The starting design is a 126-residue nanobody that settles into no reliable position on its target, an aldehyde-activating protein from Myxococcota. All structures and binding outcomes here are computed, not measured.

Target: MADHAAPIMLDGACHCGALMIQLHTAREPSALPVRTCGCGFCRKHRPRYTSDPAGHVTITAREEASLSRYRFGLRLADFLICRSCGVFVAAFEPGEPGRAVLNLEVLARAAELTGIPTQFTEYDAEDVGTRTARRARAWTPATLRIS

Starting nanobody: QVQLQESGGGLVQAGGSLRLSCAASERTISSYIVGWFRQGPGKEREFAAAIDPDGDSTYYADSVKGRFTISRDNDKNTVYLQMNSLKPDDTAVYYCAAGLGPLFLETGKESYVNYWGQGTQVTVSS

Predicted complex (target, then binder):
Amino acid sequence: MADHAAPIMLDGACHCGALMIQLHTAREPSALPVRTCGCGFCRKHRPRYTSDPAGHVTITAREEASLSRYRFGLRLADFLICRSCGVFVAAFEPGEPGRAVLNLEVLARAAELTGIPTQFTEYDAEDVGTRTARRARAWTPATLRIS
Amino acid sequence: QVQLQESGGGLVQAGGSLRLSCAASERTISSYIVGWFRQGPGKEREFAAAIDPDGDSTYYADSVKGRFTISRDNDKNTVYLQMNSLKPDDTAVYYCAAGLGPLFLETGKESYVNYWGQGTQVTVSS
């Protein structure tokens, strides 16, 4: 087994700072996956997604009024958009634990997430069971907090 | 992860100048808005000055405009506060602060600050 770096915390935020991200990971930023999605929502936002199933992410809304939760399709996840500045920060699926995939562009160190070829994905044909199982394997354990 | 260390404080006579430095432990500080807050004796900590990541925009509290100049050198991971025409009312502990969005600049809300330095004392004698 390769030596693991001590866990690190990667900060992120929407443009105005009202939605904040704290990703705890034992992976170097260059080793985090980068994925894109071809669905109608993602084509309009063009996020580059990252996640760490062995990590943890806290998503904090500093002001409740700044948090928009948008659902579509199977309506399993909240797509979290800052109502104040319009930035899409993450998709969050509630649960025990919750799980999230992040728009990596909101991370302060986003430029360092370049070490793995970007994976194109499209999941429109999945049913609930398939989608839930995939997200359990691929997404980051997550907490959503209103401060 | 980012650690901030202030330096350059000290004792100065009124009308004098000091230059404070805030050195960051990591190059990623170049992605943050960096600023200075100060806390005078018996007062609440207040915003003094800030500079955006690119250095294109600077922000100052009314009490320091025209006397203080903030700048940054991203190659050195350092932000500077040049303080001229110092007054006894400028006596304070000066804290370097870093945040990811402009709201801490415009509202003064300390809860939006991601990292704080330990502070450096500036004392202005009459």

Numbering runs sequentially along each chain rather than following an antibody scheme. Each round mutates the best nanobody so far, called the parent sequence.

Q: Is binding preserved with tyrosine in place of Leu103 and glycine in place of Tyr112, CDR3 residues with no defined contacts?

A: No, predicted binding is reduced. The variant also lacks a settled pose, so contacts cannot explain why.

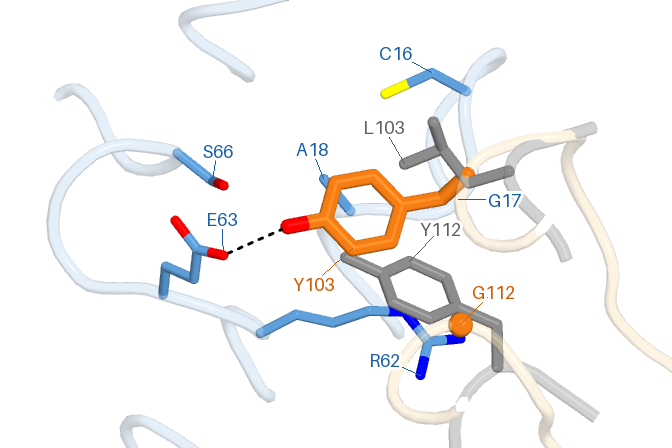
Tyr103 and Gly112 are shown with target Cys16, Gly17, Ala18 and Glu63, with old side chains gray, new ones orange and target residues blue. Each close-up shows one of several predicted models, with close polar atoms joined by dashes; the description keeps to bonds found in a majority of the models.

Q: What is the expected effect of arginine in place of Leu103 and aspartate in place of Asn114, again without known contacts?

A: The pair is expected to diminish binding. Placement stays uncertain, and neither mutation can be singled out.

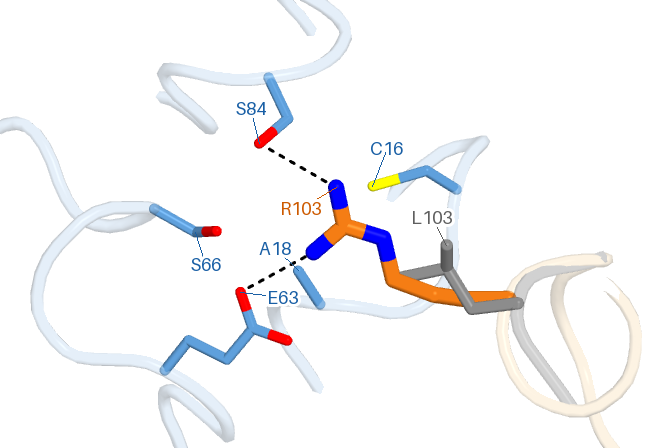
Arginine replaces Leu103, shown with target Cys16, Glu63 and Ser84.

Q: Leu100 in CDR3 has no established partner either. Does tyrosine in its place hold the target more firmly?

A: No, less firmly in the prediction, with no dependable pose to interpret. The starting design remains the parent sequence.

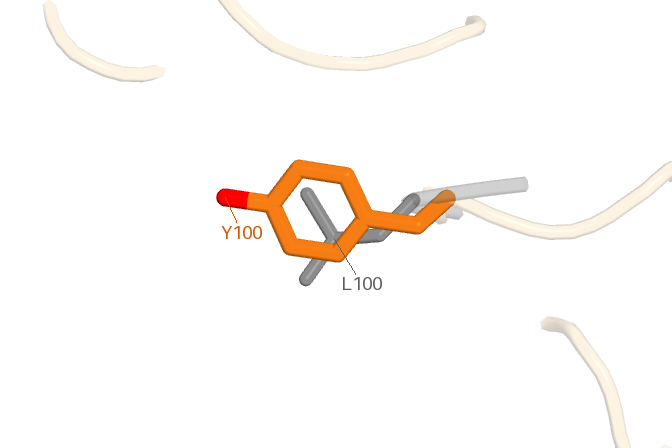
Tyrosine replaces Leu100, with the old binder laid onto the new pose.

Q: Is the effect of isoleucine in place of Thr28, a CDR1 residue without defined contacts, positive, negative or null?

A: Positive for predicted affinity, and Ile28 is carried forward. A credible pose emerges, with Ile28 against target Ala108 and Arg109. Its hydrophobic side chain probably suits the alanine's methyl group and the arginine's hydrocarbon stem.

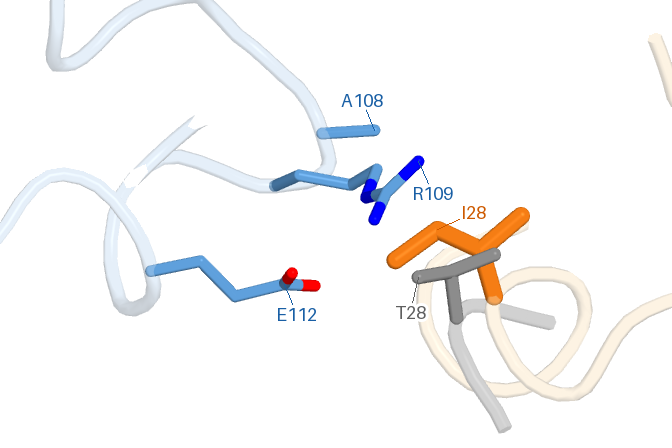
Isoleucine replaces Thr28, shown with target Ala108, Arg109 and Glu112.

Q: Ile28 now rests on that patch, while Gly101 grazes target His15, Cys16 and Gly17. Is binding preserved, improved or reduced with glutamine in place of Ile28 and methionine in place of Gly101?

A: Predicted binding is greatly reduced, and the pose becomes unreliable. Lost hydrophobic packing, crowding at position 101, or both could be responsible.

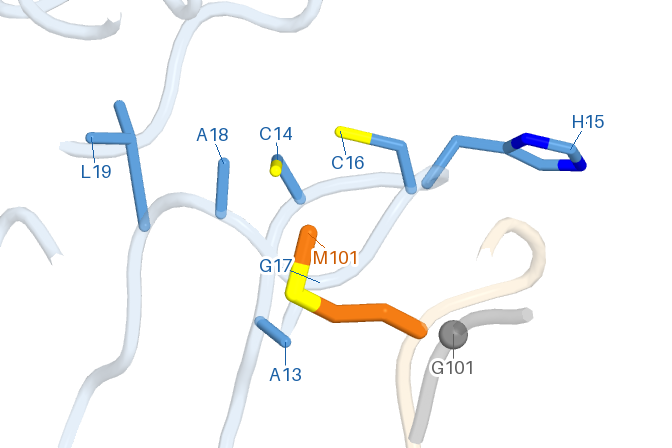
Methionine replaces Gly101 near target residues Ala13 to Leu19, with the variant laid onto the earlier pose.

Q: Tyr32 in CDR1 hydrogen-bonds to target Asp11 and leans on target Ala108. Tighter or looser binding with alanine in its place?

A: Much looser, as modelled, with no settled pose. Alanine has neither hydroxyl nor ring, so it presumably cannot link these two parts of the target.

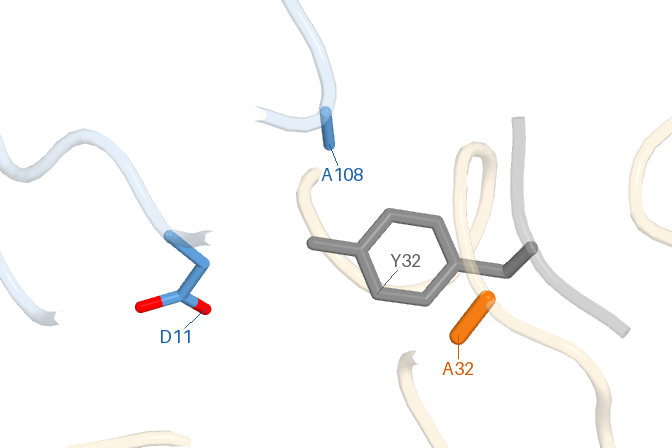
Alanine replaces Tyr32, shown with target Asp11 and Ala108.

Q: Pro102 and Leu103 both lie against target Cys16, and Leu103 also bonds to it backbone to backbone and touches target Ala18. Is binding preserved with methionine in place of Pro102 and arginine in place of Leu103?

A: Preserved and improved, the prediction says, so both are kept. Met102 rests on target His15 and hydrogen-bonds through its backbone to those of His15 and Cys16. Arg103 retains the Cys16 contacts, adding a salt bridge to target Glu63 and a hydrogen bond to target Ser84. The binder's Lys109 gives up Glu63, and its Tyr112 leaves Ala18. Replacing proline supplies a backbone NH, which may help, but neither mutation is tested alone.

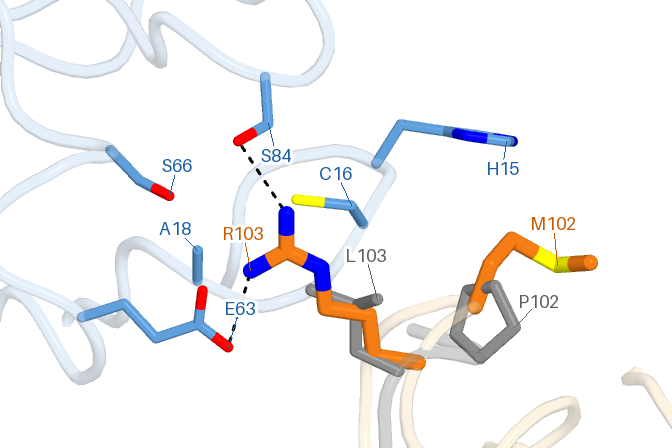
Met102 and Arg103 are shown with target His15, Cys16, Glu63 and Ser84.

Q: Glu26 in CDR1 makes no lasting contact with the target. What should aspartate in its place do?

A: It is expected to enhance binding and joins the parent sequence. Asp26 forms a salt bridge with target Arg109. The charge is unchanged, so the shorter side chain probably positions it better.

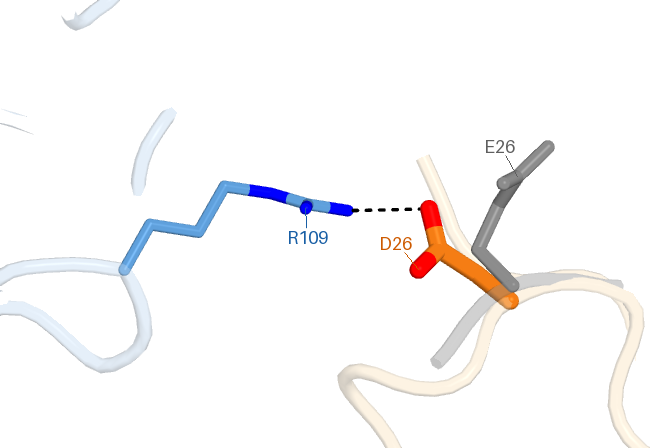
Aspartate replaces Glu26, shown with target Arg109.

Q: Leu100 sits against target Asp11 and Gly12, and Gly101 skims target Cys14 through Gly17. Is the target held more firmly with asparagine in place of Leu100 and histidine in place of Gly101?

A: No, far less firmly in the model, and the placement becomes uncertain. Asparagine may pack poorly or histidine may not fit, but their effects cannot be separated.

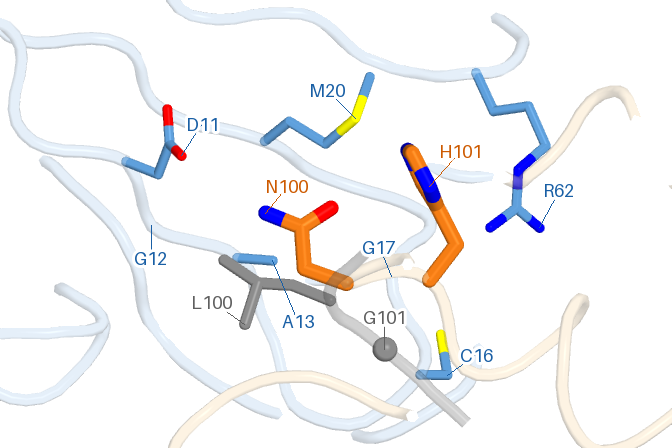
Asn100 and His101 are shown with target Asp11, Gly12, Cys16 and Gly17.

Q: Tyr112 lies against target Gly17 and Arg62. Is the effect of glutamine in its place positive, negative or null?

A: Strongly negative for computed affinity. Gln112 only brushes target Gly17, Met20 and Arg62, and the binder's Tyr32 stops packing against target Asp11. A broad ring likely covers this surface better than a flexible amide.

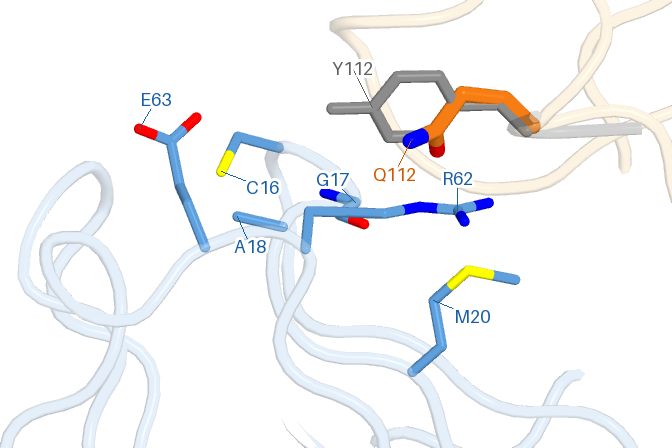
Glutamine replaces Tyr112, shown with target Gly17, Met20 and Arg62.

Q: Is binding preserved, improved or reduced with leucine in place of Ile28, which contacts target Ala108 and Arg109?

A: Reduced, by prediction. Leu28 keeps Arg109 but loses Ala108, and the binder's Asp26 loses its salt bridge. Since the two side chains are isomers, shape seems to matter as well as hydrophobicity.

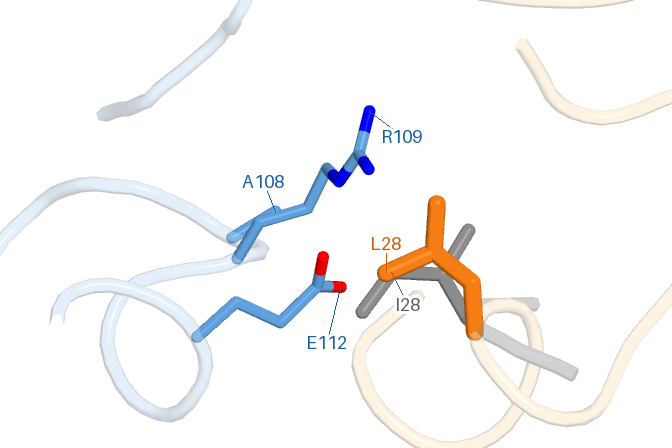
Leucine replaces Ile28, shown with target Ala108, Arg109 and Glu112.

Q: Tighter or looser binding with proline in place of Gly101, which lightly touches target Cys14 through Gly17?

A: Far looser in the prediction, without a trustworthy pose. Proline adds bulk and restricts the backbone, and either could disturb the loop's fit.

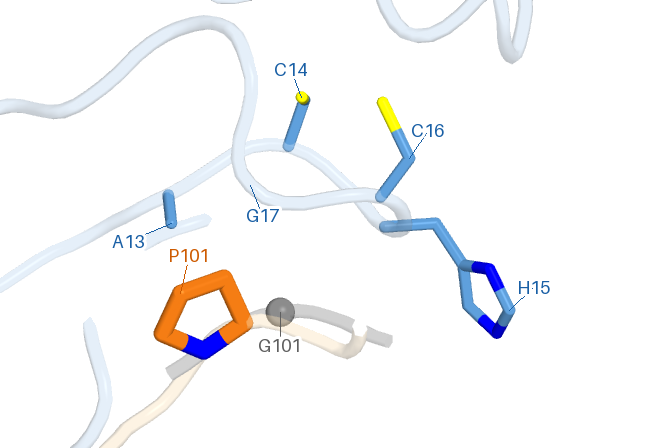
Proline replaces Gly101, shown with target residues Ala13 to Gly17.

Q: Is binding preserved with leucine in place of Gly101, beside that same target loop?

A: No, modelled binding drops sharply and the pose is again uncertain. Leucine lacks proline's rigidity yet also fares badly, suggesting that the position has no room for bulk or needs a backbone shape that glycine allows.

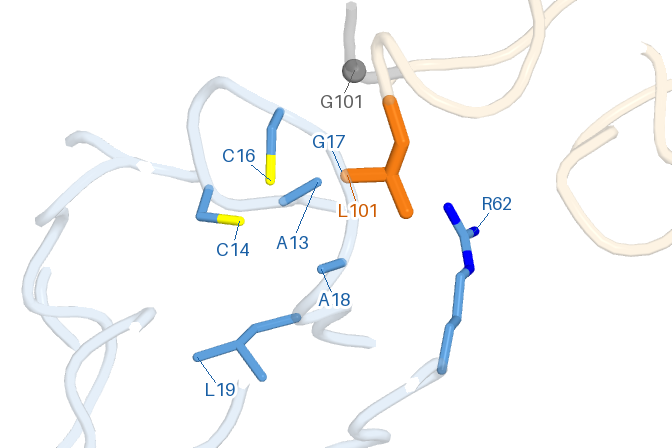
Leucine replaces Gly101 near target Cys14, Cys16 and Gly17, with the variant laid onto the earlier pose.

Q: What is expected from phenylalanine in place of Leu100, which rests on target Asp11 and Gly12?

A: It is expected to diminish binding. Phe100 keeps those contacts and reaches target Ala13 and Ala108, while the binder's Lys109 and Tyr112 regain target Glu63 and Ala18, respectively. However, the Asp26 salt bridge disappears. The larger ring may shift the nanobody, at a cost the added contacts do not repay.

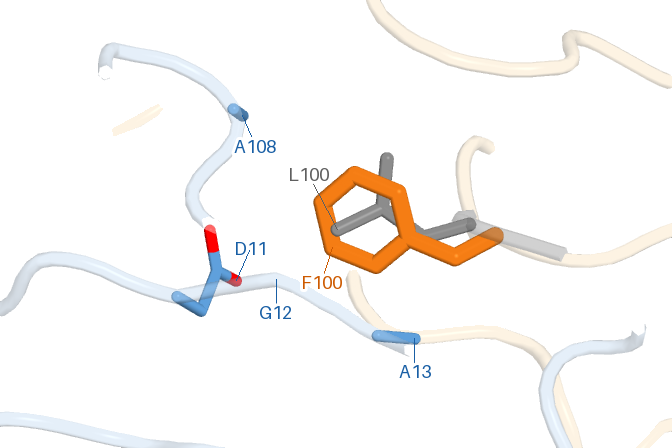
Phenylalanine replaces Leu100, shown with target Asp11, Gly12, Ala13 and Ala108.

Q: In CDR3, Ser111 grazes target Arg62 and Tyr115 hydrogen-bonds to target Asp11. Is the target held more firmly with arginine in place of Ser111 and isoleucine in place of Tyr115?

A: No, about as firmly in the prediction, so the parent sequence stands. Ile115 has no stable contact, and the binder's Asn114 switches its hydrogen bond from Asp11 to Arg62. Arg111 also hydrogen-bonds with Arg62, and the binder's Arg103 and Tyr112 gain contacts with target Glu63. Gains and losses may cancel.

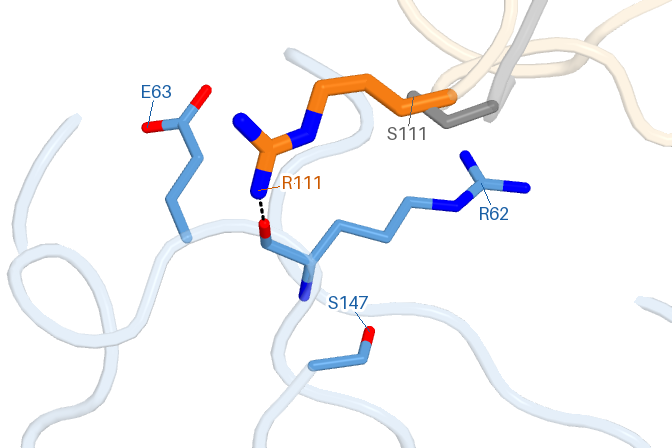
Arginine replaces Ser111, shown with target Arg62 and Glu63.

Q: Asp26 pairs with target Arg109, and Tyr115 with target Asp11. Is the effect of threonine in place of Asp26 and isoleucine in place of Tyr115 positive, negative or null?

A: Negative for predicted affinity. Neither new residue holds a contact, and Asp11 also loses packing from the binder's Tyr32 and a hydrogen bond from its Asn114. Polar links vanish without compensation, a plausible cause, though each mutation's share is unknown.

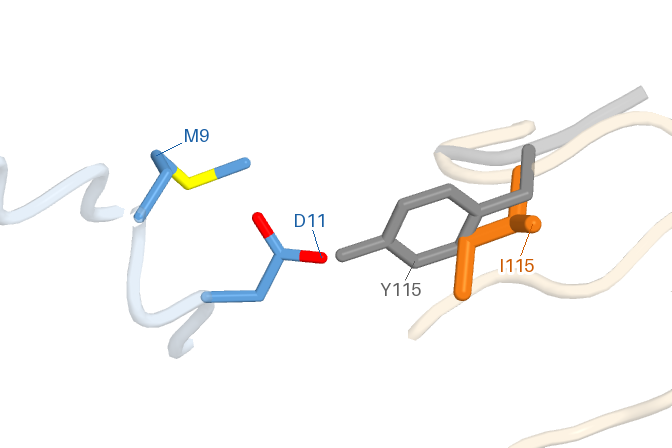
Isoleucine replaces Tyr115, shown with target Met9 and Asp11.

Q: Arg103 engages target Cys16, Glu63 and Ser84. Is binding preserved, improved or reduced with asparagine in its place?

A: Essentially preserved, as computed, and the parent sequence keeps arginine. Asn103 loses Glu63 and Ser84 but retains the Cys16 contacts and adds a hydrogen bond to that residue's backbone. The binder's Tyr32 packing and Asn114 bond at target Asp11 also go. The hold on Cys16 may matter more than the salt bridge.

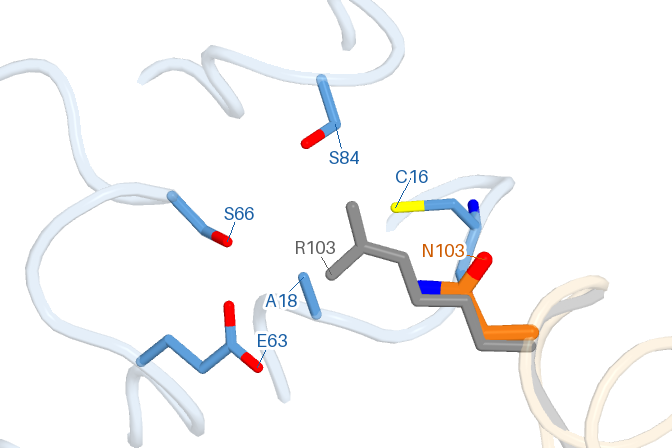
Asparagine replaces Arg103, shown with target Cys16, Glu63 and Ser84.

The best design overall carries Asp26, Ile28, Met102 and Arg103. It is predicted to bind far better than the starting nanobody, with moderate confidence in the interface.

Final nanobody: QVQLQESGGGLVQAGGSLRLSCAASDRIISSYIVGWFRQGPGKEREFAAAIDPDGDSTYYADSVKGRFTISRDNDKNTVYLQMNSLKPDDTAVYYCAAGLGMRFLETGKESYVNYWGQGTQVTVSS

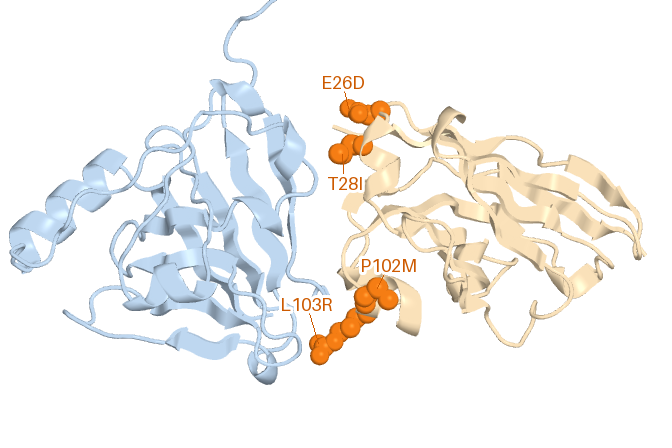
The final complex shows the target in pale blue, the binder in pale orange and the mutated side chains as orange spheres.

On this target, the predictions favor a CDR1 with a short acidic side chain at 26 for target Arg109, isoleucine at 28 against target Ala108 and Arg109, and tyrosine at 32 spanning target Asp11 and Ala108.

In CDR3, they favor leucine at 100, glycine at 101, and backbone hydrogen bonds from 102 and 103 to target His15 and Cys16, with methionine at 102 and either arginine or asparagine at 103. Tyrosine at 112 covers target Gly17 and Arg62. The binder's Asn114 and Tyr115 hydrogen-bond to target Asp11, though contacts elsewhere may be able to compensate for them.

The predictions argue against replacing Gly101, removing the rings at 32 or 112, putting an aromatic residue at 100, or exchanging Ile28 even for leucine.